Substitutions in a minibinder against an Acinetobacter VRR-NUC domain-containing protein

The target is a VRR-NUC domain-containing protein from Acinetobacter.

Target sequence: MTRFKTKIKALDLRDPVLTKTGPKRKRIYDRTERSALGLPPLEDDLQMDVMLECDYIKYKNNPVSKYLHHSPNGGYRGKQEAVRFKKMGTKKGFPDLFLFISNGVFKGLFIEMKSGTNTTTPEQKEMHRLLNEEGYKVVVCYTVQGAINAIKDYLNIKIK

Starting binder sequence: MAEELEKNVRELARIAERSGDPETLLQLYESISSQLASAGRFAERRLSGEERERIKDVVLKLQKLVEERIKELKEEVERRARQ

Co-folded model of the target and the binder:
Amino acid sequence: MTRFKTKIKALDLRDPVLTKTGPKRKRIYDRTERSALGLPPLEDDLQMDVMLECDYIKYKNNPVSKYLHHSPNGGYRGKQEAVRFKKMGTKKGFPDLFLFISNGVFKGLFIEMKSGTNTTTPEQKEMHRLLNEEGYKVVVCYTVQGAINAIKDYLNIKIK
Amino acid sequence: MAEELEKNVRELARIAERSGDPETLLQLYESISSQLASAGRFAERRLSGEERERIKDVVLKLQKLVEERIKELKEEVERRARQ
């Protein structure tokens, strides 16, 4: 975690200094730098924002965030760790967020967060189909507000 | 930094237009609008001088185009719903 002690220099964002002496390395941009460069937010950041916003929505005298589960399906893992997770039943294409509240029509709400122009993968499409067949609602959202609106609509909470 | 902002946003829009579905396009452009707003806030809070002004100018320019496209897509979605 690095605080801004100095002004971010736009010119440094194109500096190839790390490509000279080893494996090619891409500069890692923080969240605010990504915005200034016109790069889409990371999906992890969108998920964190949705979870944070859900602290401020109430359901049965609790914040909705208490009923919103993040499935750690993404992220890089070493080969041996990936094999272990697969053997334990981690499902490729499983949605990022699960609201485990029944609304009388659906058993729960799954939310797939997407950033930029990323599209639903074949594994995700198949998983979404299976979840729908089993009585869950699945939505794909590209913005934090879109996900919050989907949650509020699912829970019959007035939007505004 | 301003040149990269414009290049990357235009690239996102170009790729988004391949979708062909107005409802999906509307979501994608709303996401781009949100990104531009964030870029403007970054420039206001973290940058100064010419770079701040260049970023703000690009954000204003691109937001106008994006908002225009969003209006077109909303009209298209409404038109299809009435048919």
């Amino acid at each position: 975690m690095t605080r801004f002690k100095t002004k971010i220099k736009a010119l440094d964002l194109r500096d190839p200094v790390l490509t000279k002496t080893g494996p090619k390395r891409k500069r890692i941009y923080d969240r605010t730098e990504r915005s200034a460069l016109g790069l889409p937010p990371l999906e992890d950041d969108l998920q964190m924002d949705v979870m944070l916003e859900c602290d401020y929505i109430k359901y049965k005298n609790n914040p909705v965030s208490k009923y919103l589960h993040h499935s750690p399906n993404g992220g890089y893992r070493g080969k041996q760790e990936a094999v272990r997770f697969k053997k334990m039943g981690t499902k490729k294409g499983f949605p990022d967020l699960f609201l485990f509240i029944s609304n009388g029509v659906f058993k729960g709400l799954f939310i797939e967060m997407k950033s930029g122009t990323n599209t639903t993968t074949p594994e995700q499409k198949e998983m979404h189909r299976l979840l729908n067949e089993e009585g869950y609602k699945v939505v794909v959202c590209y913005t934090v507000q879109g996900a919050i609106n989907a949650i509020k609509d699912y829970l019959n909470i007035k939007i505004k | 930094m301003a040149e990269e902002l414009e290049k990357n946003v235009r690239e996102l829009a170009r790729i988004a237009e391949r979708s062909g579905d107005p409802e999906t396009l509307l979501q994608l452009y709303e996401s781009i609008s949100s990104q531009l707003a964030s870029a403007g806030r970054f420039a206001e809070r973290r940058l100064s001088g010419e770079e701040r002004e260049r970023i703000k100018d690009v954000v204003l320019k691109l937001q106008k185009l994006v908002e225009e496209r969003i209006k077109e897509l909303k009209e298209e979605v409404e038109r299809r719903a009435r048919q």

All structures and outcomes are computed rather than measured, and each change in binding reflects how a structure prediction model rates that variant's interface.

Design 1 makes Leu12Arg/Phe42Met/Arg46Thr in helices 1 and 2 of the starting binder, which has no reliable pose from which to read contacts. It ranks lower than this parent. Its own placement is also uncertain, so no contact explains the result.

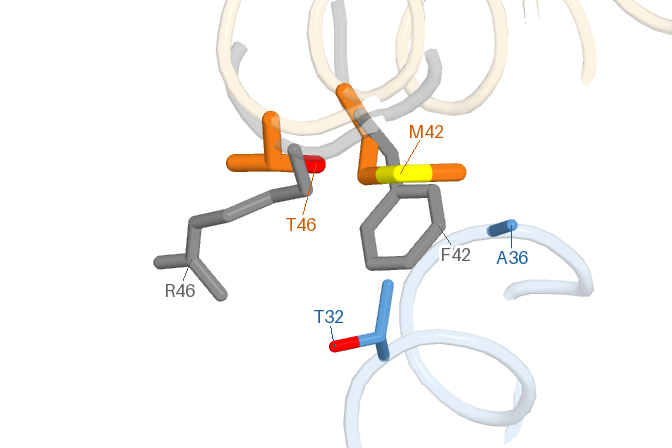
Phe42Met/Arg46Thr near target Thr32 and Ala36, with old side chains in gray, new ones in orange and target residues in blue. Only one of the repeated predictions is pictured each time, with dashes for its possible hydrogen bonds; the text counts only contacts that most of the models share.

Design 2 combines Met1Ile/Leu12Ala/Arg46Gly, at the binder's N terminus and in helices 1 and 2, again at positions without defined contacts. Predicted binding is weaker. The pose stays unresolved, and although glycine can destabilize a helix, no single substitution can be blamed.

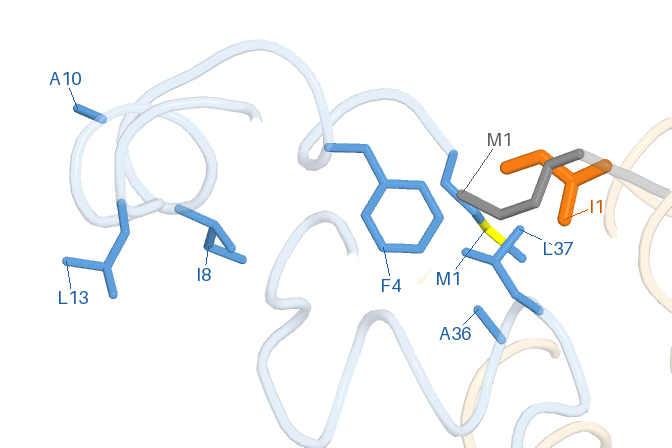
Met1Ile with target residues including Ile8, Ala36 and Leu37.

Design 3 carries Gln27Glu in helix 2, turning an amide with unknown partners into an acid. The calculation disfavors it, and no dependable pose emerges to show why.

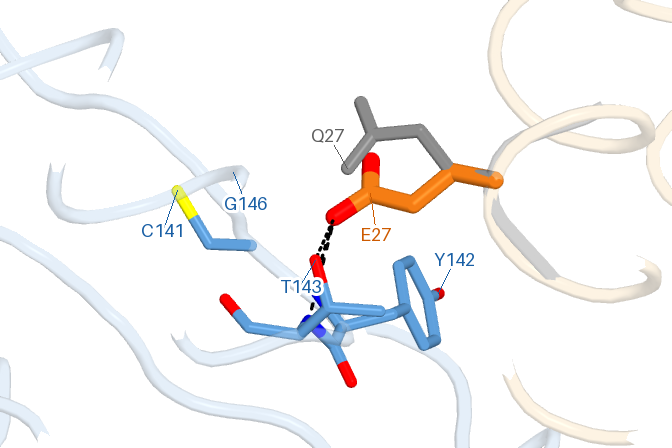
Gln27Glu with target Cys141, Tyr142 and Thr143.

Design 4 places a positive charge in helix 2 through Gln35Arg, where the glutamine's contacts are likewise undefined. It underperforms in silico. Its placement remains unclear, and the starting binder is still the parent.

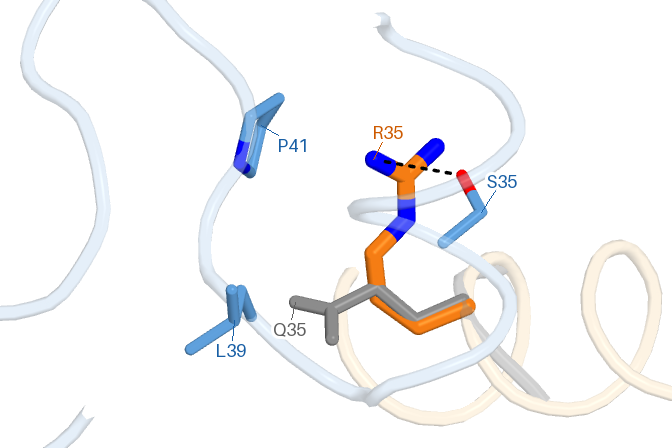
Gln35Arg with target Ser35, Leu39 and Pro41.

Design 5 introduces Glu4Leu in helix 1, replacing a glutamate with no assignable partner. It ranks higher and becomes the parent. The binder now adopts a defined pose, with its Leu4 against target Ile8. A nonpolar side chain probably suits this hydrophobic neighbor better than a carboxylate does.

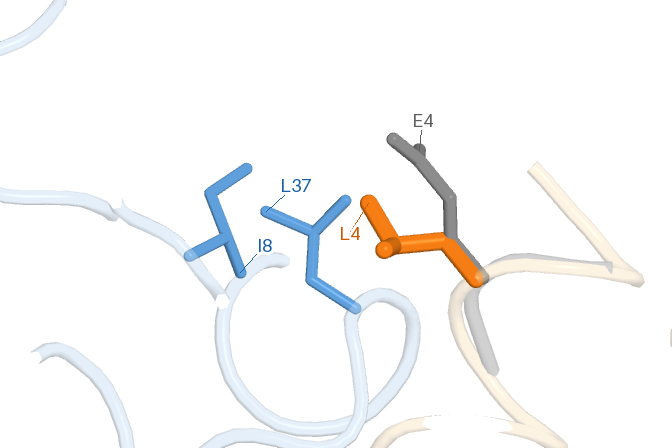
Glu4Leu with target Ile8 and Leu37.

In design 6, Gln35Asn shortens a helix 2 side chain that rests on target Pro41. Predicted binding is essentially unchanged, and the parent stays. The asparagine only grazes target Ser35, Pro40 and Pro41, suggesting that glutamine's extra reach adds little.

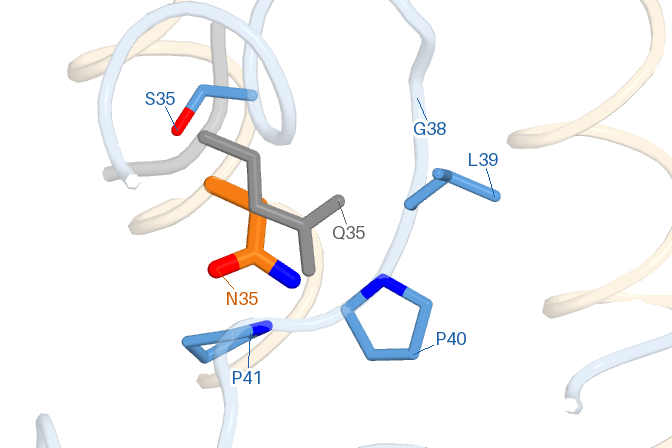
Gln35Asn with target Ser35, Pro40 and Pro41.

Design 7 makes Met1Tyr/Ser31Val/Ser38Asn. In the parent, Met1 lies against target Leu37, while in helix 2 Ser31 brushes target Pro41, Tyr142 and Thr143, and Ser38 hydrogen-bonds to target Ser35. The design is predicted to bind far more weakly. It loses its defined pose, perhaps because all three side chains grow, but their effects cannot be separated.

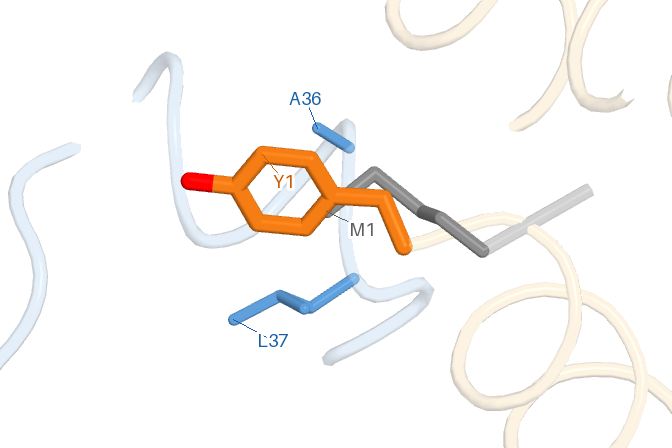
Met1Tyr with target Ala36 and Leu37.

Design 8 carries Ile15Leu in helix 1, where the isoleucine contacts target Thr117. It ranks about level with the parent and is not retained. Leucine keeps the contact, so either aliphatic shape appears adequate.

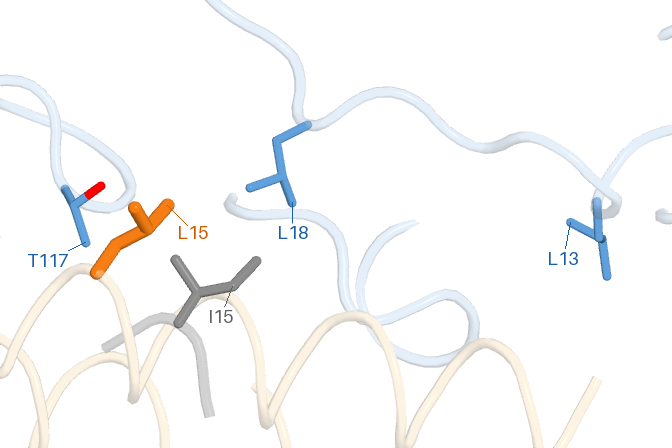
Ile15Leu with target Leu13, Leu18 and Thr117.

Design 9 makes Ser31Glu alone, replacing the serine that lightly touches target Pro41, Tyr142 and Thr143. The calculation strongly disfavors it, and the binder can no longer be placed reliably. This spot may have little room for a larger side chain, particularly a charged one, which would also fit the valine in design 7.

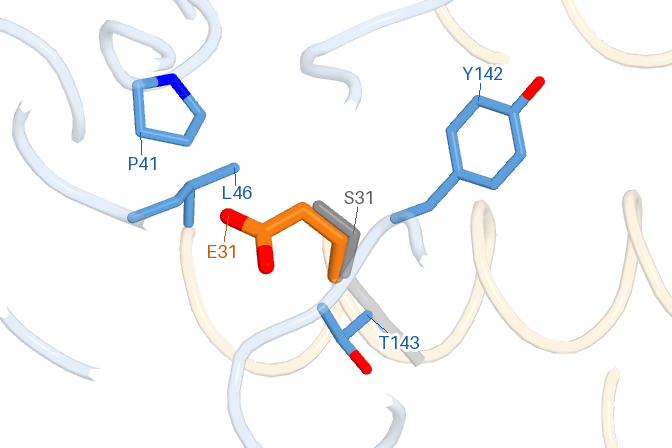
Ser31Glu with target Pro41, Leu46, Tyr142 and Thr143.

In design 10, Leu28Ile alters a helix 2 residue lying against target Tyr142. Predicted binding is stronger, and the substitution is carried forward. Isoleucine contacts both target Thr117 and Tyr142. Binder Gln27 gains a hydrogen bond to the backbone of target Val140, and binder Ser31 now meets target Tyr142 and bonds to its backbone. Branching closer to the main chain may seat the helix better against this target strand and the loop that follows it.

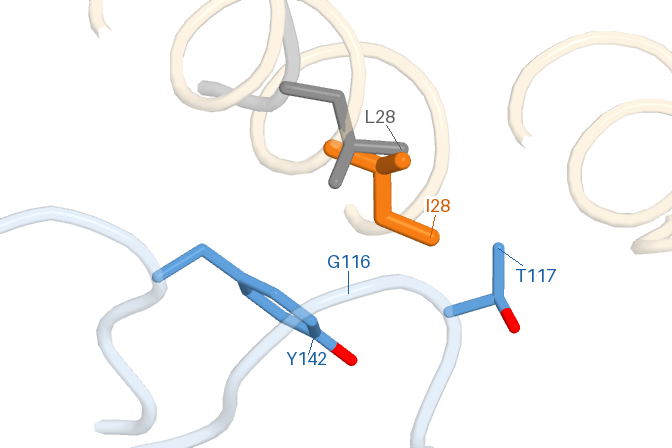
Leu28Ile with target Gly116, Thr117 and Tyr142.

Design 11 combines Met1Phe/Ile15Leu/Ser38Arg. The parent's Met1 touches target Ile8, Ala36 and Leu37, its Ile15 meets target Thr117, and its Ser38 hydrogen-bonds to target Ser35. The design ranks lower. Phenylalanine keeps only target Leu37, leucine shifts to target Leu11, and arginine trades the hydrogen bond for packing against target Arg31, Thr32 and Ser35. Binder Leu12 reaches target Thr117 and binder Arg46 forms a salt bridge with target Glu33, but these gains do not compensate. Since Ile15Leu was neutral in an earlier parent, the other substitutions are the likelier causes.

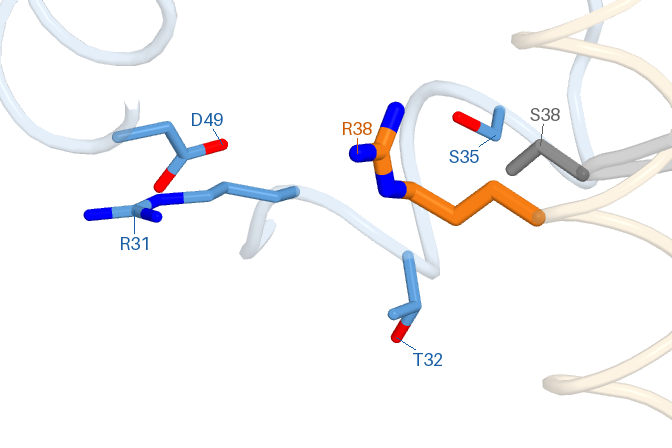
Ser38Arg with target Arg31, Thr32, Ser35 and Asp49.

Design 12 introduces Leu12Gln in helix 1, where the leucine rests on target Pro40. It outperforms the parent in silico and replaces it. Glutamine contacts target Pro40 and Thr117 and hydrogen-bonds to the backbone of target Gly38. Binder Ser31 and Gln35 lose their bonds to the backbone of target Tyr142 and Leu39, respectively. The amide probably helps by satisfying an exposed loop backbone, which leucine cannot do.

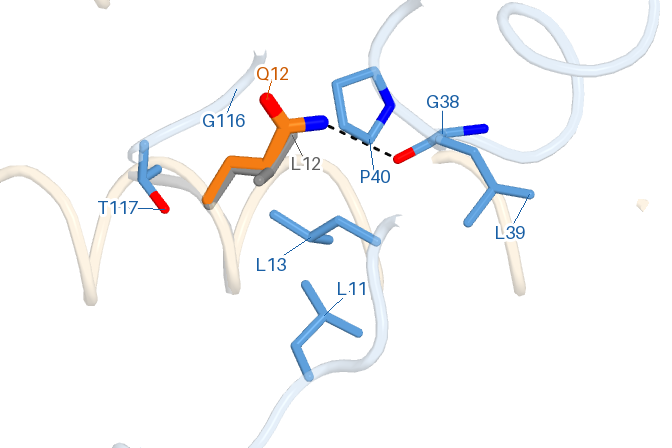
Leu12Gln with target residues including Gly38, Pro40 and Thr117.

Design 13 makes Ala13Met/Glu30Gln/Ser34Asp. Binder Ala13 in helix 1 and Ser34 in helix 2 have no persistent target contact, and the glutamate, also in helix 2, just reaches target Thr143. The calculation favors this design, which becomes the parent. The methionine has no stable partner, the new glutamine and aspartate only skim target Thr143, and binder Gln12 loses its packing against target Pro40. These contacts do not explain the gain, and no one substitution can be credited.

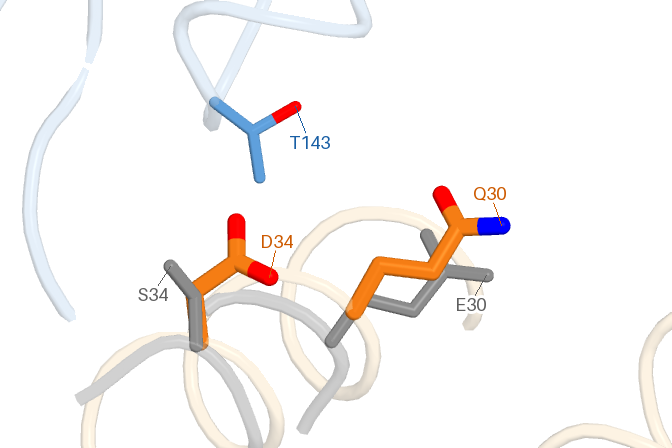
Glu30Gln/Ser34Asp with target Thr143.

In design 14, Ile55Tyr enlarges a helix 3 residue in marginal contact with target Ala36. Predicted binding stays about the same, and the parent is kept. Tyrosine lies against target Ala36 and hydrogen-bonds to its backbone, while binder Leu4 and Asn8 gain packing with target Leu37 and Leu39. However, binder Met1, Leu5 and Ala39 lose theirs with target Leu37, Ala36 and Ser35, respectively, so gains and losses may cancel.

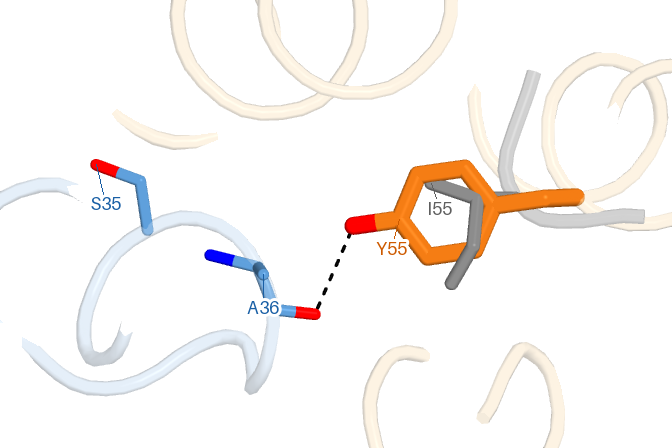
Ile55Tyr with target Ser35 and Ala36.

Design 15 applies Gln35Asn to the current parent, whose glutamine lies across target Pro40 and Pro41. The ranking hardly moves, and the substitution is not kept. Asparagine makes only glancing contacts with target Ser35, Leu39 and both prolines, while binder Gln12 gains packing with target Thr117. Either neutral amide seems acceptable here.

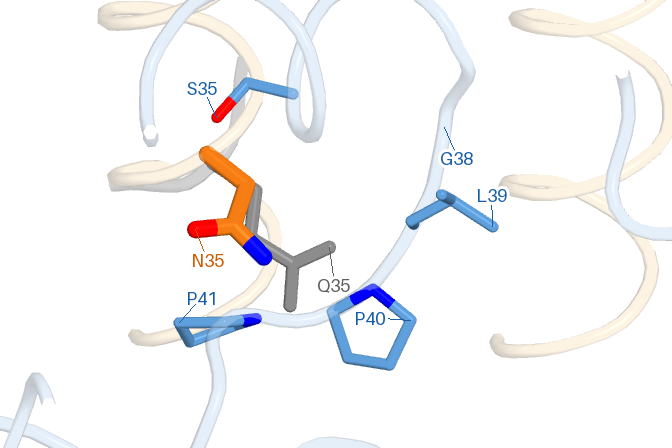
Gln35Asn with target Ser35 and the loop from Gly38 to Pro41.

Design 16 combines Leu4Met/Gln12Ser/Glu51His. The parent's Leu4 grazes target Leu37, its Gln12 bonds to the backbone of target Gly38, and its Glu51 in helix 3 has no lasting contact. The design is predicted to bind more weakly. Methionine and histidine behave much like the residues they replace, but serine loses the hydrogen bond and merely brushes target Thr117. Binder Leu5 gains packing with target Leu37, and binder Gln35 loses it with target Pro40. Serine's short reach is a plausible cause, though it is not tested alone.

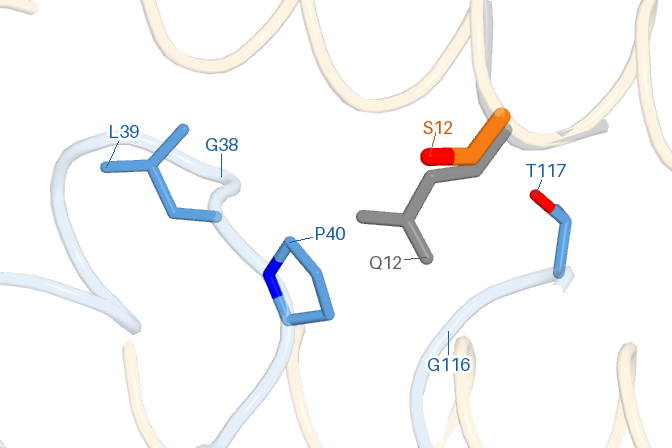
Gln12Ser with target Gly38, Pro40 and Thr117.

Design 17 carries Ser31Ala, removing the hydroxyl from a helix 2 residue set against target Tyr142. The calculation shows no clear preference, so serine stays. Alanine preserves the contact, and comparison with designs 7 and 9 suggests that small size matters more here than the hydroxyl.

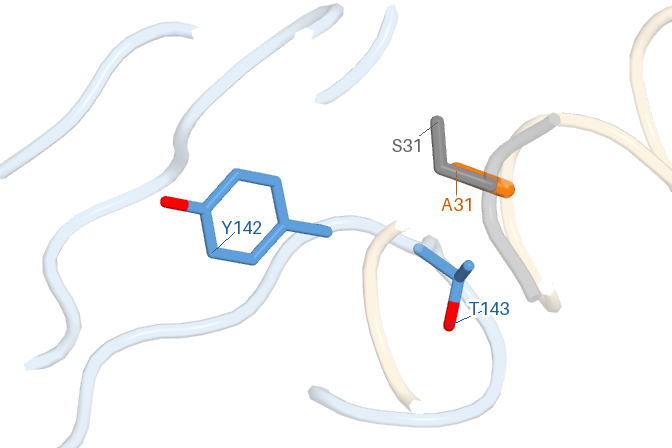
Ser31Ala with target Tyr142 and Thr143.

In design 18, Gln35Arg replaces the glutamine lying on target Pro40 and Pro41. It ranks far lower than the parent. Arginine runs along target Gly38, Leu39 and Pro40 and hydrogen-bonds to that leucine's backbone, but binder Met1, Leu5 and Asn8 lose their packing with target Leu37, Ala36 and Gly38, respectively. The long, charged side chain may disturb the seating of helix 1, and a poor fit would agree with design 4.

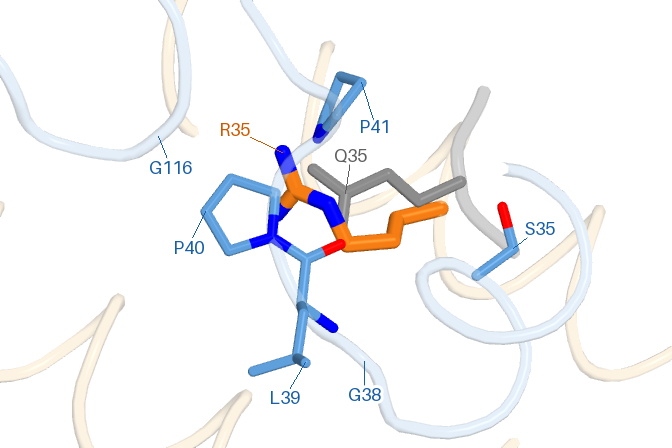
Gln35Arg with target Gly38, Leu39, Pro40 and Pro41.

The best design overall is design 13, which carries Glu4Leu/Leu12Gln/Ala13Met/Leu28Ile/Glu30Gln/Ser34Asp. It ranks far higher than the starting binder, and its interface is predicted with confidence.

Final binder sequence: MAELLEKNVREQMRIAERSGDPETLLQIYQSISDQLASAGRFAERRLSGEERERIKDVVLKLQKLVEERIKELKEEVERRARQ

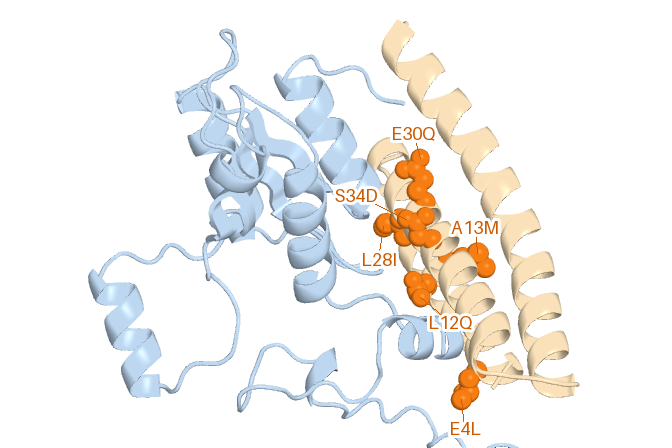
The final complex, with the target in pale blue, the binder in pale orange and side chains that differ from the start as orange spheres.

Against this target, the predictions favor a binder that presents two helices, with amides facing exposed backbone and nonpolar side chains beside them. At the start of the binder, Met1 and Leu5 cover target Leu37 and Ala36. Leucine is preferred to glutamate at position 4, although its final contact is slight. Further along helix 1, Asn8 and Gln12 hydrogen-bond to the backbone of target Leu37 and Gly38, and an aliphatic residue at position 15 meets target Thr117.

In binder helix 2, Thr24, Gln27, Ile28 and Ser31 gather around target Tyr142, with the glutamine bonding to the backbone of target Val140 and Tyr142. The predictions favor isoleucine over leucine at binder position 28, serine or alanine at 31, and a neutral amide at 35 beside the target prolines. Binder Ser38, Ala39 and Phe42 engage the target helix from Thr32 to Ala36, and binder Arg46 forms a salt bridge with target Asp30, though none of these is tested alone. Ala13Met/Glu30Gln/Ser34Asp is supported only as a set.

The calculation argues against glutamate at binder position 31, arginine at 35 and, in the starting binder, glutamate at 27. On the less direct evidence of combined substitutions, it also disfavors aromatic residues at position 1, larger residues at 38 and shortening of Gln12.